Q: What stands out at this site on the target, a bacterial CHRD domain-containing protein?

A: A glutamate on an exposed strand, where several residues of a 79-residue minibinder converge. All structures and binding outcomes here are computed, not measured.

Q: These are the starting sequences.

Target: MRNLLLAAALLAALPALADSNRIRTRLSGAEEVPAVATRASGTFAAQLSSDRLSIEYELSFSGLQAPVTQAHIHVAQRDVNGGIVIWLCGSSSLPGPVGTPPCPQEGTVNGLITSANVLAVGAQQVGAGGLSAVLDAMRSGLAYVNVHTTASPGGEIRGQIGEGAFAPGT

Binder: QAEELLKRYLDANPLLKEFIRKKLSEQKIGYFISLIDEALAASDDDDLSEEELFEMIDEIFKENFPFSYKRYQEWAKKQ

The two are predicted to dock like this:
Amino acid sequence: MRNLLLAAALLAALPALADSNRIRTRLSGAEEVPAVATRASGTFAAQLSSDRLSIEYELSFSGLQAPVTQAHIHVAQRDVNGGIVIWLCGSSSLPGPVGTPPCPQEGTVNGLITSANVLAVGAQQVGAGGLSAVLDAMRSGLAYVNVHTTASPGGEIRGQIGEGAFAPGT
Amino acid sequence: QAEELLKRYLDANPLLKEFIRKKLSEQKIGYFISLIDEALAASDDDDLSEEELFEMIDEIFKENFPFSYKRYQEWAKKQ
């Protein structure tokens, strides 16, 4: 039973877990704080692993109106700016932690997030390595994706990760 | 052993073996091995056939690294 159930549960539950453990959000200038007048757009898609200890992601964007410098996940509610908890890509001038993928000016970044990628944000009581706290923030609608440019160093396009993301037991 | 099982799985799928070796980060490969190891540990049945084990590894890859799997499919069409 355990062997067959676990193998069958991995096969049957993995499709269900992938569906409920996958998120997608869109990034726009209208979501920035304050809003940015840009036609740039992007998408962020992410898959939480079955053991809930890693996230594979894909960040795509185009139409940024100045050189792209960095992209991150931040912790804050909609319409509020918060601290950087995870780097998604960096530039030669702002490379981020070791292992951060380079940002293209346009196109797609693919990467993996583990607890090692989580930065401390002391003012918000996020500890270094605190992936569970970041997952809780995502599930509560308290995380967003942001792409920064030289013209908009606070961010040119932004998208909130929707409430209910990565709900436990799925 | 998860690493040895992955090696046999990749030997049986040489195009995927080439993709993983050339295009997948060592961080992702290491994490993939850890997921296989966890699945083997959670299975206490010595009776799984090699075919069943390979199906498990297939599903682990597709479900946990869907973006890498999509990139593999796109890359494979160009080979």

How do they meet?

A: That glutamate is the target's E56, contacted by binder K28, F65, F67 and S68. Binder helix 3 also runs past target D51 and L112. Each round alters the parent sequence, meaning the best design so far.

Q: Is A39Q/L48F/E63D predicted to bind more strongly than the parent sequence, or more weakly?

A: Neither; it is about equivalent, so the parent stays. Binder positions 39 and 48 make no lasting target contact before or after, and either acid at 63 only grazes target Q47.

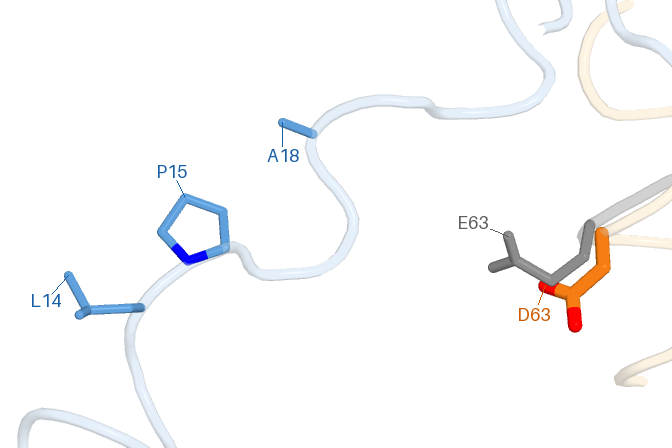
Binder E63D near target L14, P15 and A18, with the old side chain gray, the new one orange and target residues blue. Only one of the repeated predictions is pictured each time, with dashes for its possible hydrogen bonds; the discussion ignores those that don't recur across predictions.

Q: Is K28T/Y69Q predicted to be an improvement?

A: Yes, and it becomes the parent. Binder K28 had a salt bridge to target E56, a hydrogen bond to N110, and contacts with G111 and L112; threonine just brushes L112. Binder position 69 stays off the target, while Q27 gains a hydrogen bond to target T114. That may help, but the contacts do not fully explain the gain.

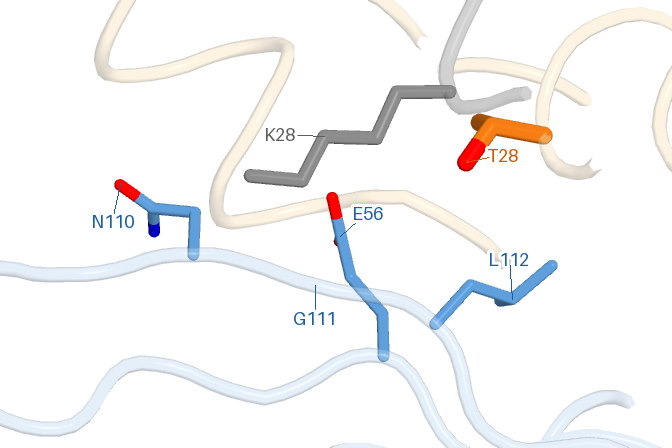
Binder K28T with target E56, N110, G111 and L112.

Q: True or false: Y31F/N64D/F67H is predicted to bind less tightly than the parent.

A: True, by a wide margin, and it cannot be placed reliably. Binder Y31 loses the hydroxyl that bonds to target S49 and D51. Binder N64, bonded to target S50, turns acidic near D51, and F67, lying across target A45, A46 and E56 to E58, turns more polar. Any of these could be responsible.

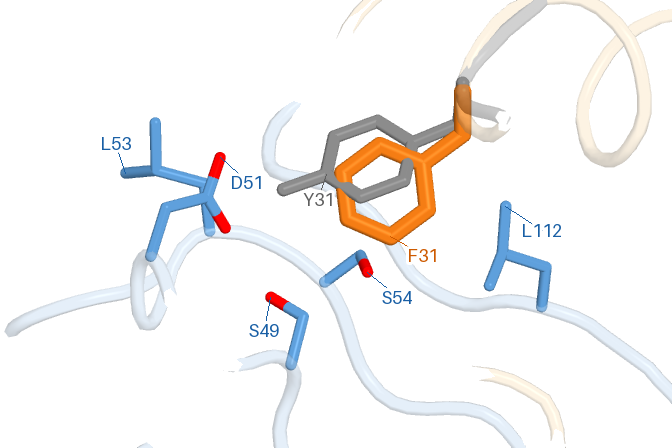
Binder Y31F, overlaid on the earlier pose, with target S49, D51, L53, S54 and L112.

Q: Should L35H/N64Q be expected to bind worse?

A: Yes, much worse. At binder 35, histidine only skims target D51, where leucine rested. Q64 keeps a hydrogen bond to target S50 but loses the one to its backbone, along with the S49 contact. Binder P66 and F67 lose target R22 and E58, respectively, suggesting that the disturbance spreads.

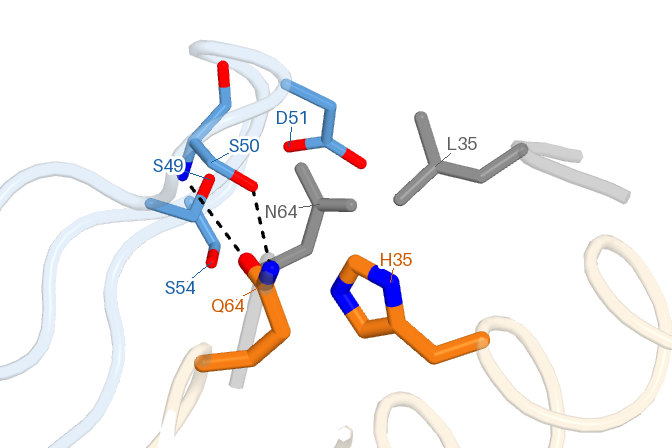
Binder N64Q and L35H with target S49, S50, D51 and S54.

Q: Is Y31N/F65H/P66Q a stronger or weaker binder in the predictions?

A: Far weaker, with no dependable placement. In the parent, binder Y31 covers target L53 and L112, F65 lies against E56, and P66 meets R22 and Q47. Polar replacements may give up too much close packing.

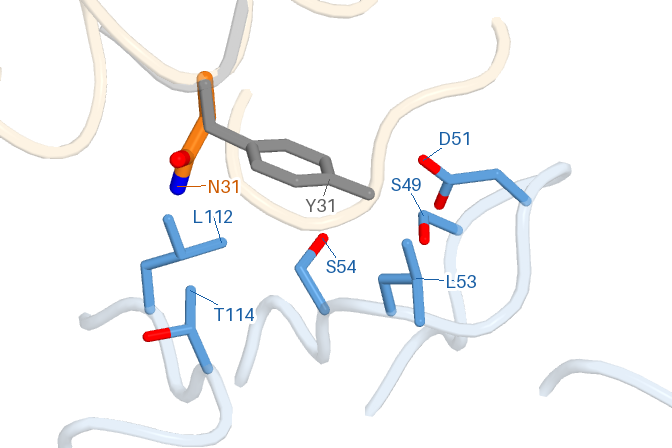
Binder Y31N, overlaid on the earlier pose, with target S49, D51, L53, S54 and L112.

Q: Does Y31H/S43A/E59A improve predicted binding?

A: It does, and it is the new parent. Binder H31 keeps tyrosine's hydrogen bond to target D51 and its contacts with L53 and S54, gives up S49 and L112, and adds a hydrogen bond to S54. A compact polar ring plausibly suits this polar loop.

The pose also shifts. Binder A43 and A59, whose positions had no stable contact, now meet target L5 and, faintly, A9. Binder Q27 settles against target T114, D46 reaches M1, and E52 pairs with R2. No substitution can take sole credit.

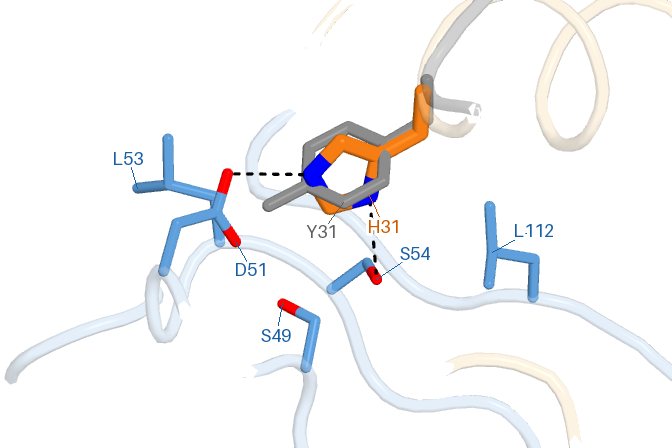
Binder Y31H, with the old binder overlaid on the new pose, beside target S49, D51, L53, S54 and L112.

Q: True or false: D46N/L48F/E52S weakens predicted binding.

A: False; it is roughly equal, and the parent stays. Binder positions 46 and 52 lose a hydrogen bond and a salt bridge to target R2. Position 48 trades target R2 for M1, and binder A43 leaves target L5. These contacts with the target's N-terminus seem to count for little.

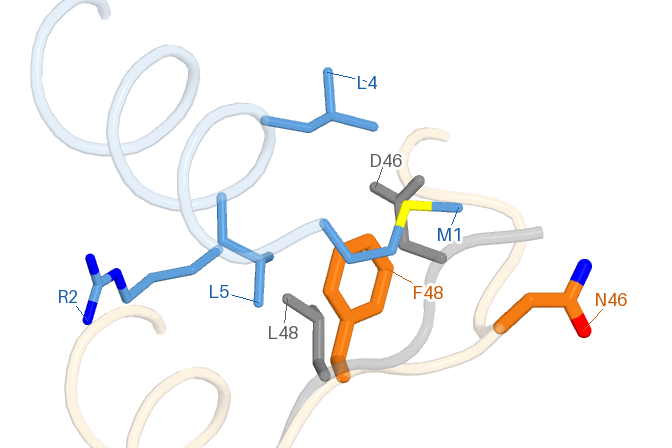
Binder L48F and D46N with target M1, R2, L4 and L5.

Q: Should I29V/E38K/F54D bind worse, by prediction?

A: No, better, so it is carried forward as the parent. Binder E38 sat near the like charge of target D51, and lysine forms a salt bridge there. This is the likeliest cause, though it is not isolated; binder positions 29 and 54 have no consistent target contact either way. Binder A43, D46 and E52 lose contacts with the target's N-terminus.

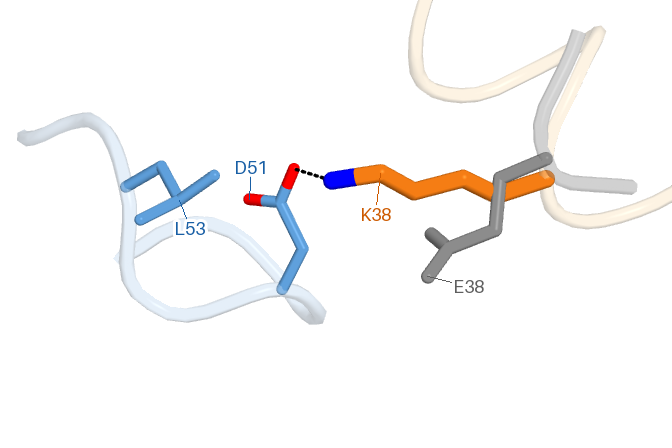
Binder E38K with target D51 and L53.

Q: Is F65R/F67N/R71G predicted to be stronger or weaker?

A: Much weaker, and its position is uncertain. It removes the binder rings resting on target L112 and the strands around E56, plus the side chain reaching target N110. Charged or small polar groups probably cover that surface poorly.

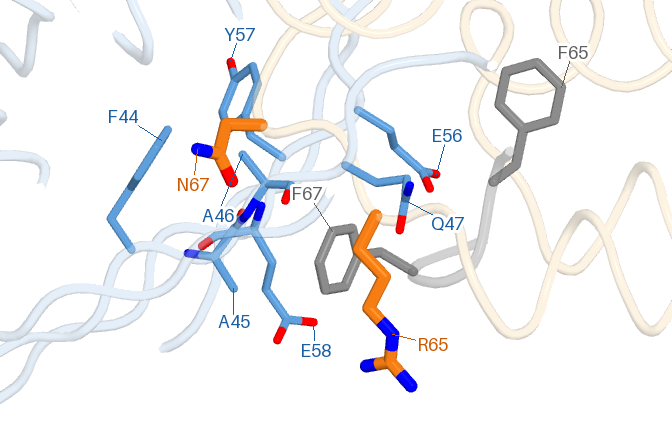
Binder F67N and F65R, overlaid on the earlier pose, with target A45, A46, Q47, E56, Y57 and E58.

Q: Is L35I/E63F/S68R a predicted improvement?

A: No, a large step backward, without a trustworthy pose. Binder S68 hydrogen-bonds to target E56 through both backbone and side chain, and arginine may be too bulky despite its complementary charge. Reshaping binder 35 against target D51, or enlarging 63 near Q47, could also contribute.

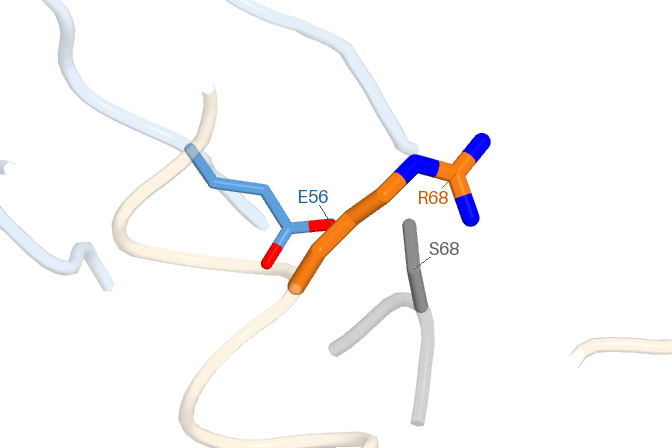
Binder S68R, overlaid on the earlier pose, with target E56.

Q: True or false: P66L/R71M is expected to bind less tightly.

A: True, far less, and no reliable arrangement emerges. Binder P66 meets target R22 and Q47 at the start of helix 5, where proline's rigidity may position the residues that follow. Methionine also replaces the charged binder side chain beside target N110, so the effects cannot be separated.

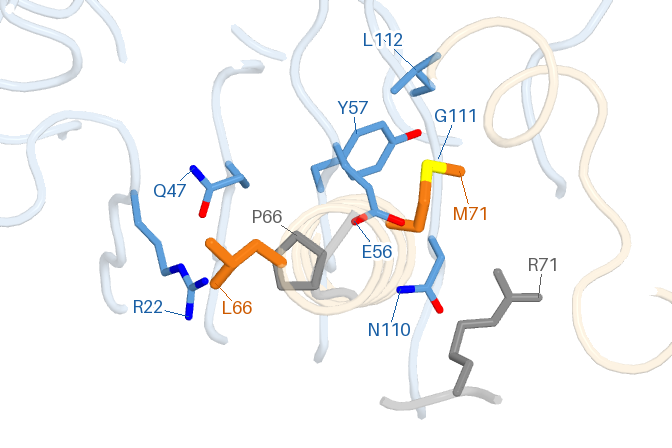
Binder P66L and R71M, overlaid on the earlier pose, with target R22, Q47, E56 and N110.

Q: Should E63F/P66D be expected to bind worse?

A: Yes, far worse, with its placement unresolved. Aspartate at binder 66 might pair with target R22, but it sacrifices the proline ring and brings an acid near target E56. Binder 63 only brushed target Q47, yet a large hydrophobic group there could also be at fault.

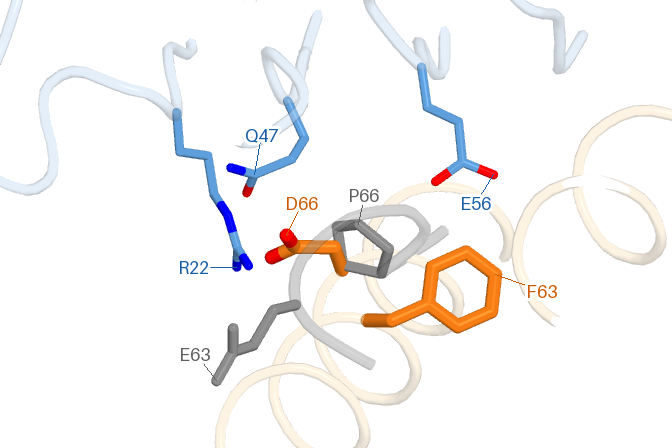
Binder P66D and E63F, overlaid on the earlier pose, with target R22, Q47 and E56.

Q: Is H31S/E63Y/F67S stronger or weaker, as modelled?

A: Far weaker, with no convincing pose. Serine is probably too short to replace binder H31 at target D51 and S54, or F67 across the target strands. Binder 63 also gains bulk near target Q47.

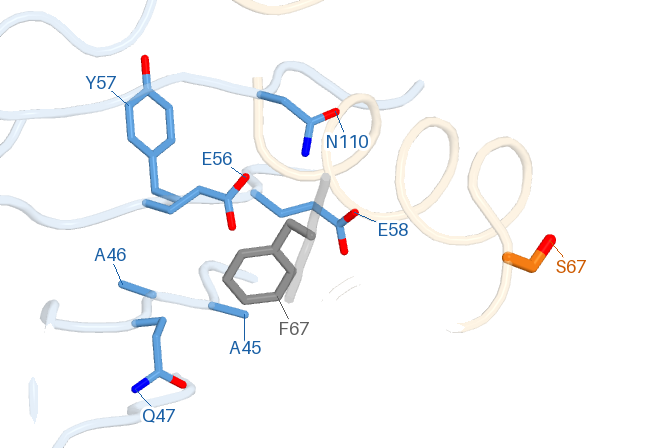
Binder F67S, overlaid on the earlier pose, with target A45, A46, E56, Y57 and E58.

Q: Is F65Y/P66M/F67Y predicted to improve on the parent?

A: No, it falls well behind and cannot be docked with confidence. The binder rings at target L112 and around E56 remain aromatic, but their new hydroxyls may be costly to bury. Losing the proline beside target R22 could equally explain it.

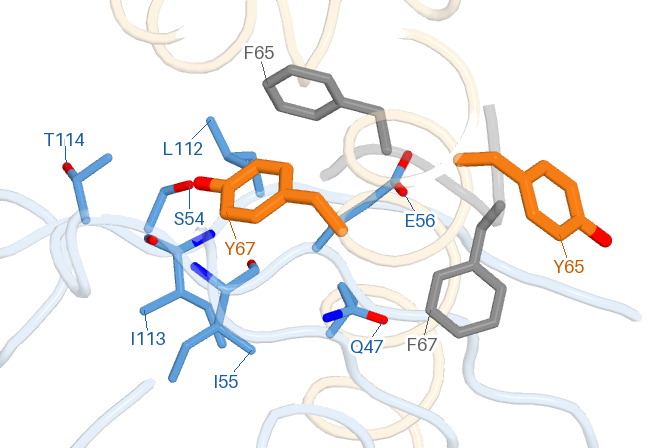
Binder F67Y and F65Y, overlaid on the earlier pose, with target Q47, S54, E56 and L112.

Q: True or false: T28M/P66Y/F67Y has weaker predicted binding.

A: True, much weaker, despite new contacts. Binder M28 reaches target E56 and L112, where threonine only grazed L112. Binder Y66 keeps target R22 and adds backbone hydrogen bonds to Q47 and E56. Binder Y67 trades target Y57 for Q47 and bonds to the A46 backbone, while E63 bonds to Q47.

However, binder N64 loses target S49, F65 loses L112, and K70 loses a salt bridge to E58. The new bonds apparently do not repay the rearrangement.

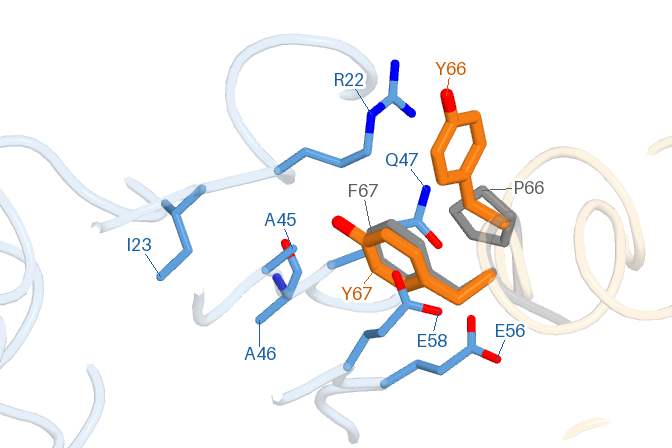
Binder F67Y and P66Y, with the old binder overlaid on the new pose, beside target R22, A45, A46, Q47, E56 and E58.

Q: Should T28E/F65N/P66D bind worse in the predictions?

A: Yes, far worse, with no credible placement. Acids at binder 28 and 66 may repel target E56, while asparagine at 65 removes the ring touching target E56 and L112.

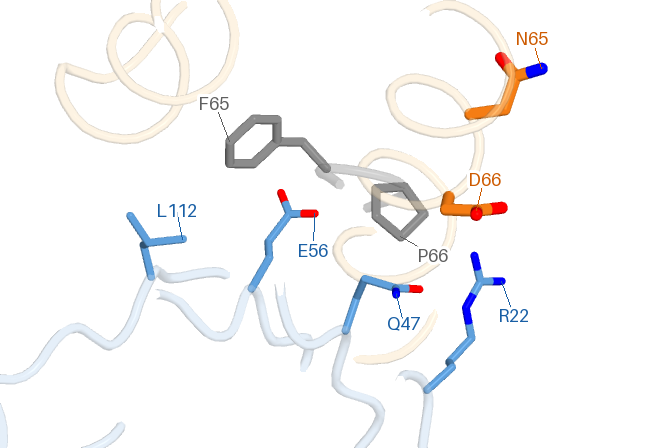
Binder F65N and P66D, overlaid on the earlier pose, with target R22, Q47, E56 and L112.

Q: Which design comes out best?

A: The one combining K28T/Y69Q, Y31H/S43A/E59A and I29V/E38K/F54D. It is predicted to bind far better than the start, with a confidently modelled interface.

Final binder: QAEELLKRYLDANPLLKEFIRKKLSEQTVGHFISLIDKALAAADDDDLSEEELDEMIDAIFKENFPFSQKRYQEWAKKQ

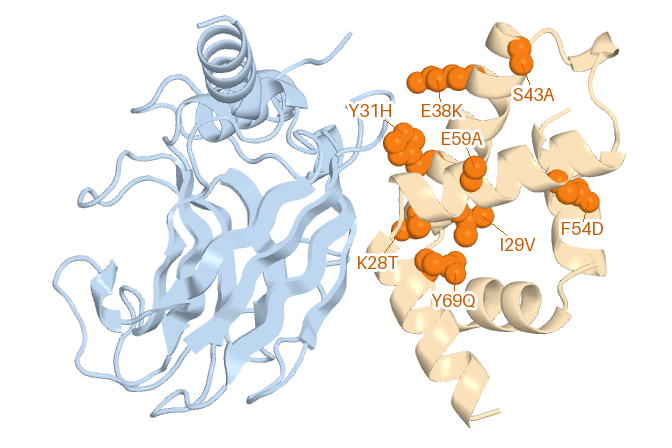
The final complex, with the target pale blue, the binder pale orange and side chains that differ from the start as orange spheres.

Q: What does this target want from a binder?

A: The predictions favor keeping binder N64 through S68 intact: a short amide for target S49 and S50, phenylalanines at 65 and 67 against the strands, proline between them, and a small hydroxyl at 68 for target E56. Binder K70 and R71 extend this patch to target E58 and N110.

On helix 3, they favor Q27 bonding to target T114 and N117, a small residue at 28, histidine at 31 for target D51 and S54, and leucine at 35 and a positive charge at 38 beside D51.

They disfavor adding acids near target D51 or E56, placing aromatics at binder 63, and altering binder 64 to 68, while contacts with the target's N-terminus appear dispensable. Because substitutions always came in groups, each preference remains an inference.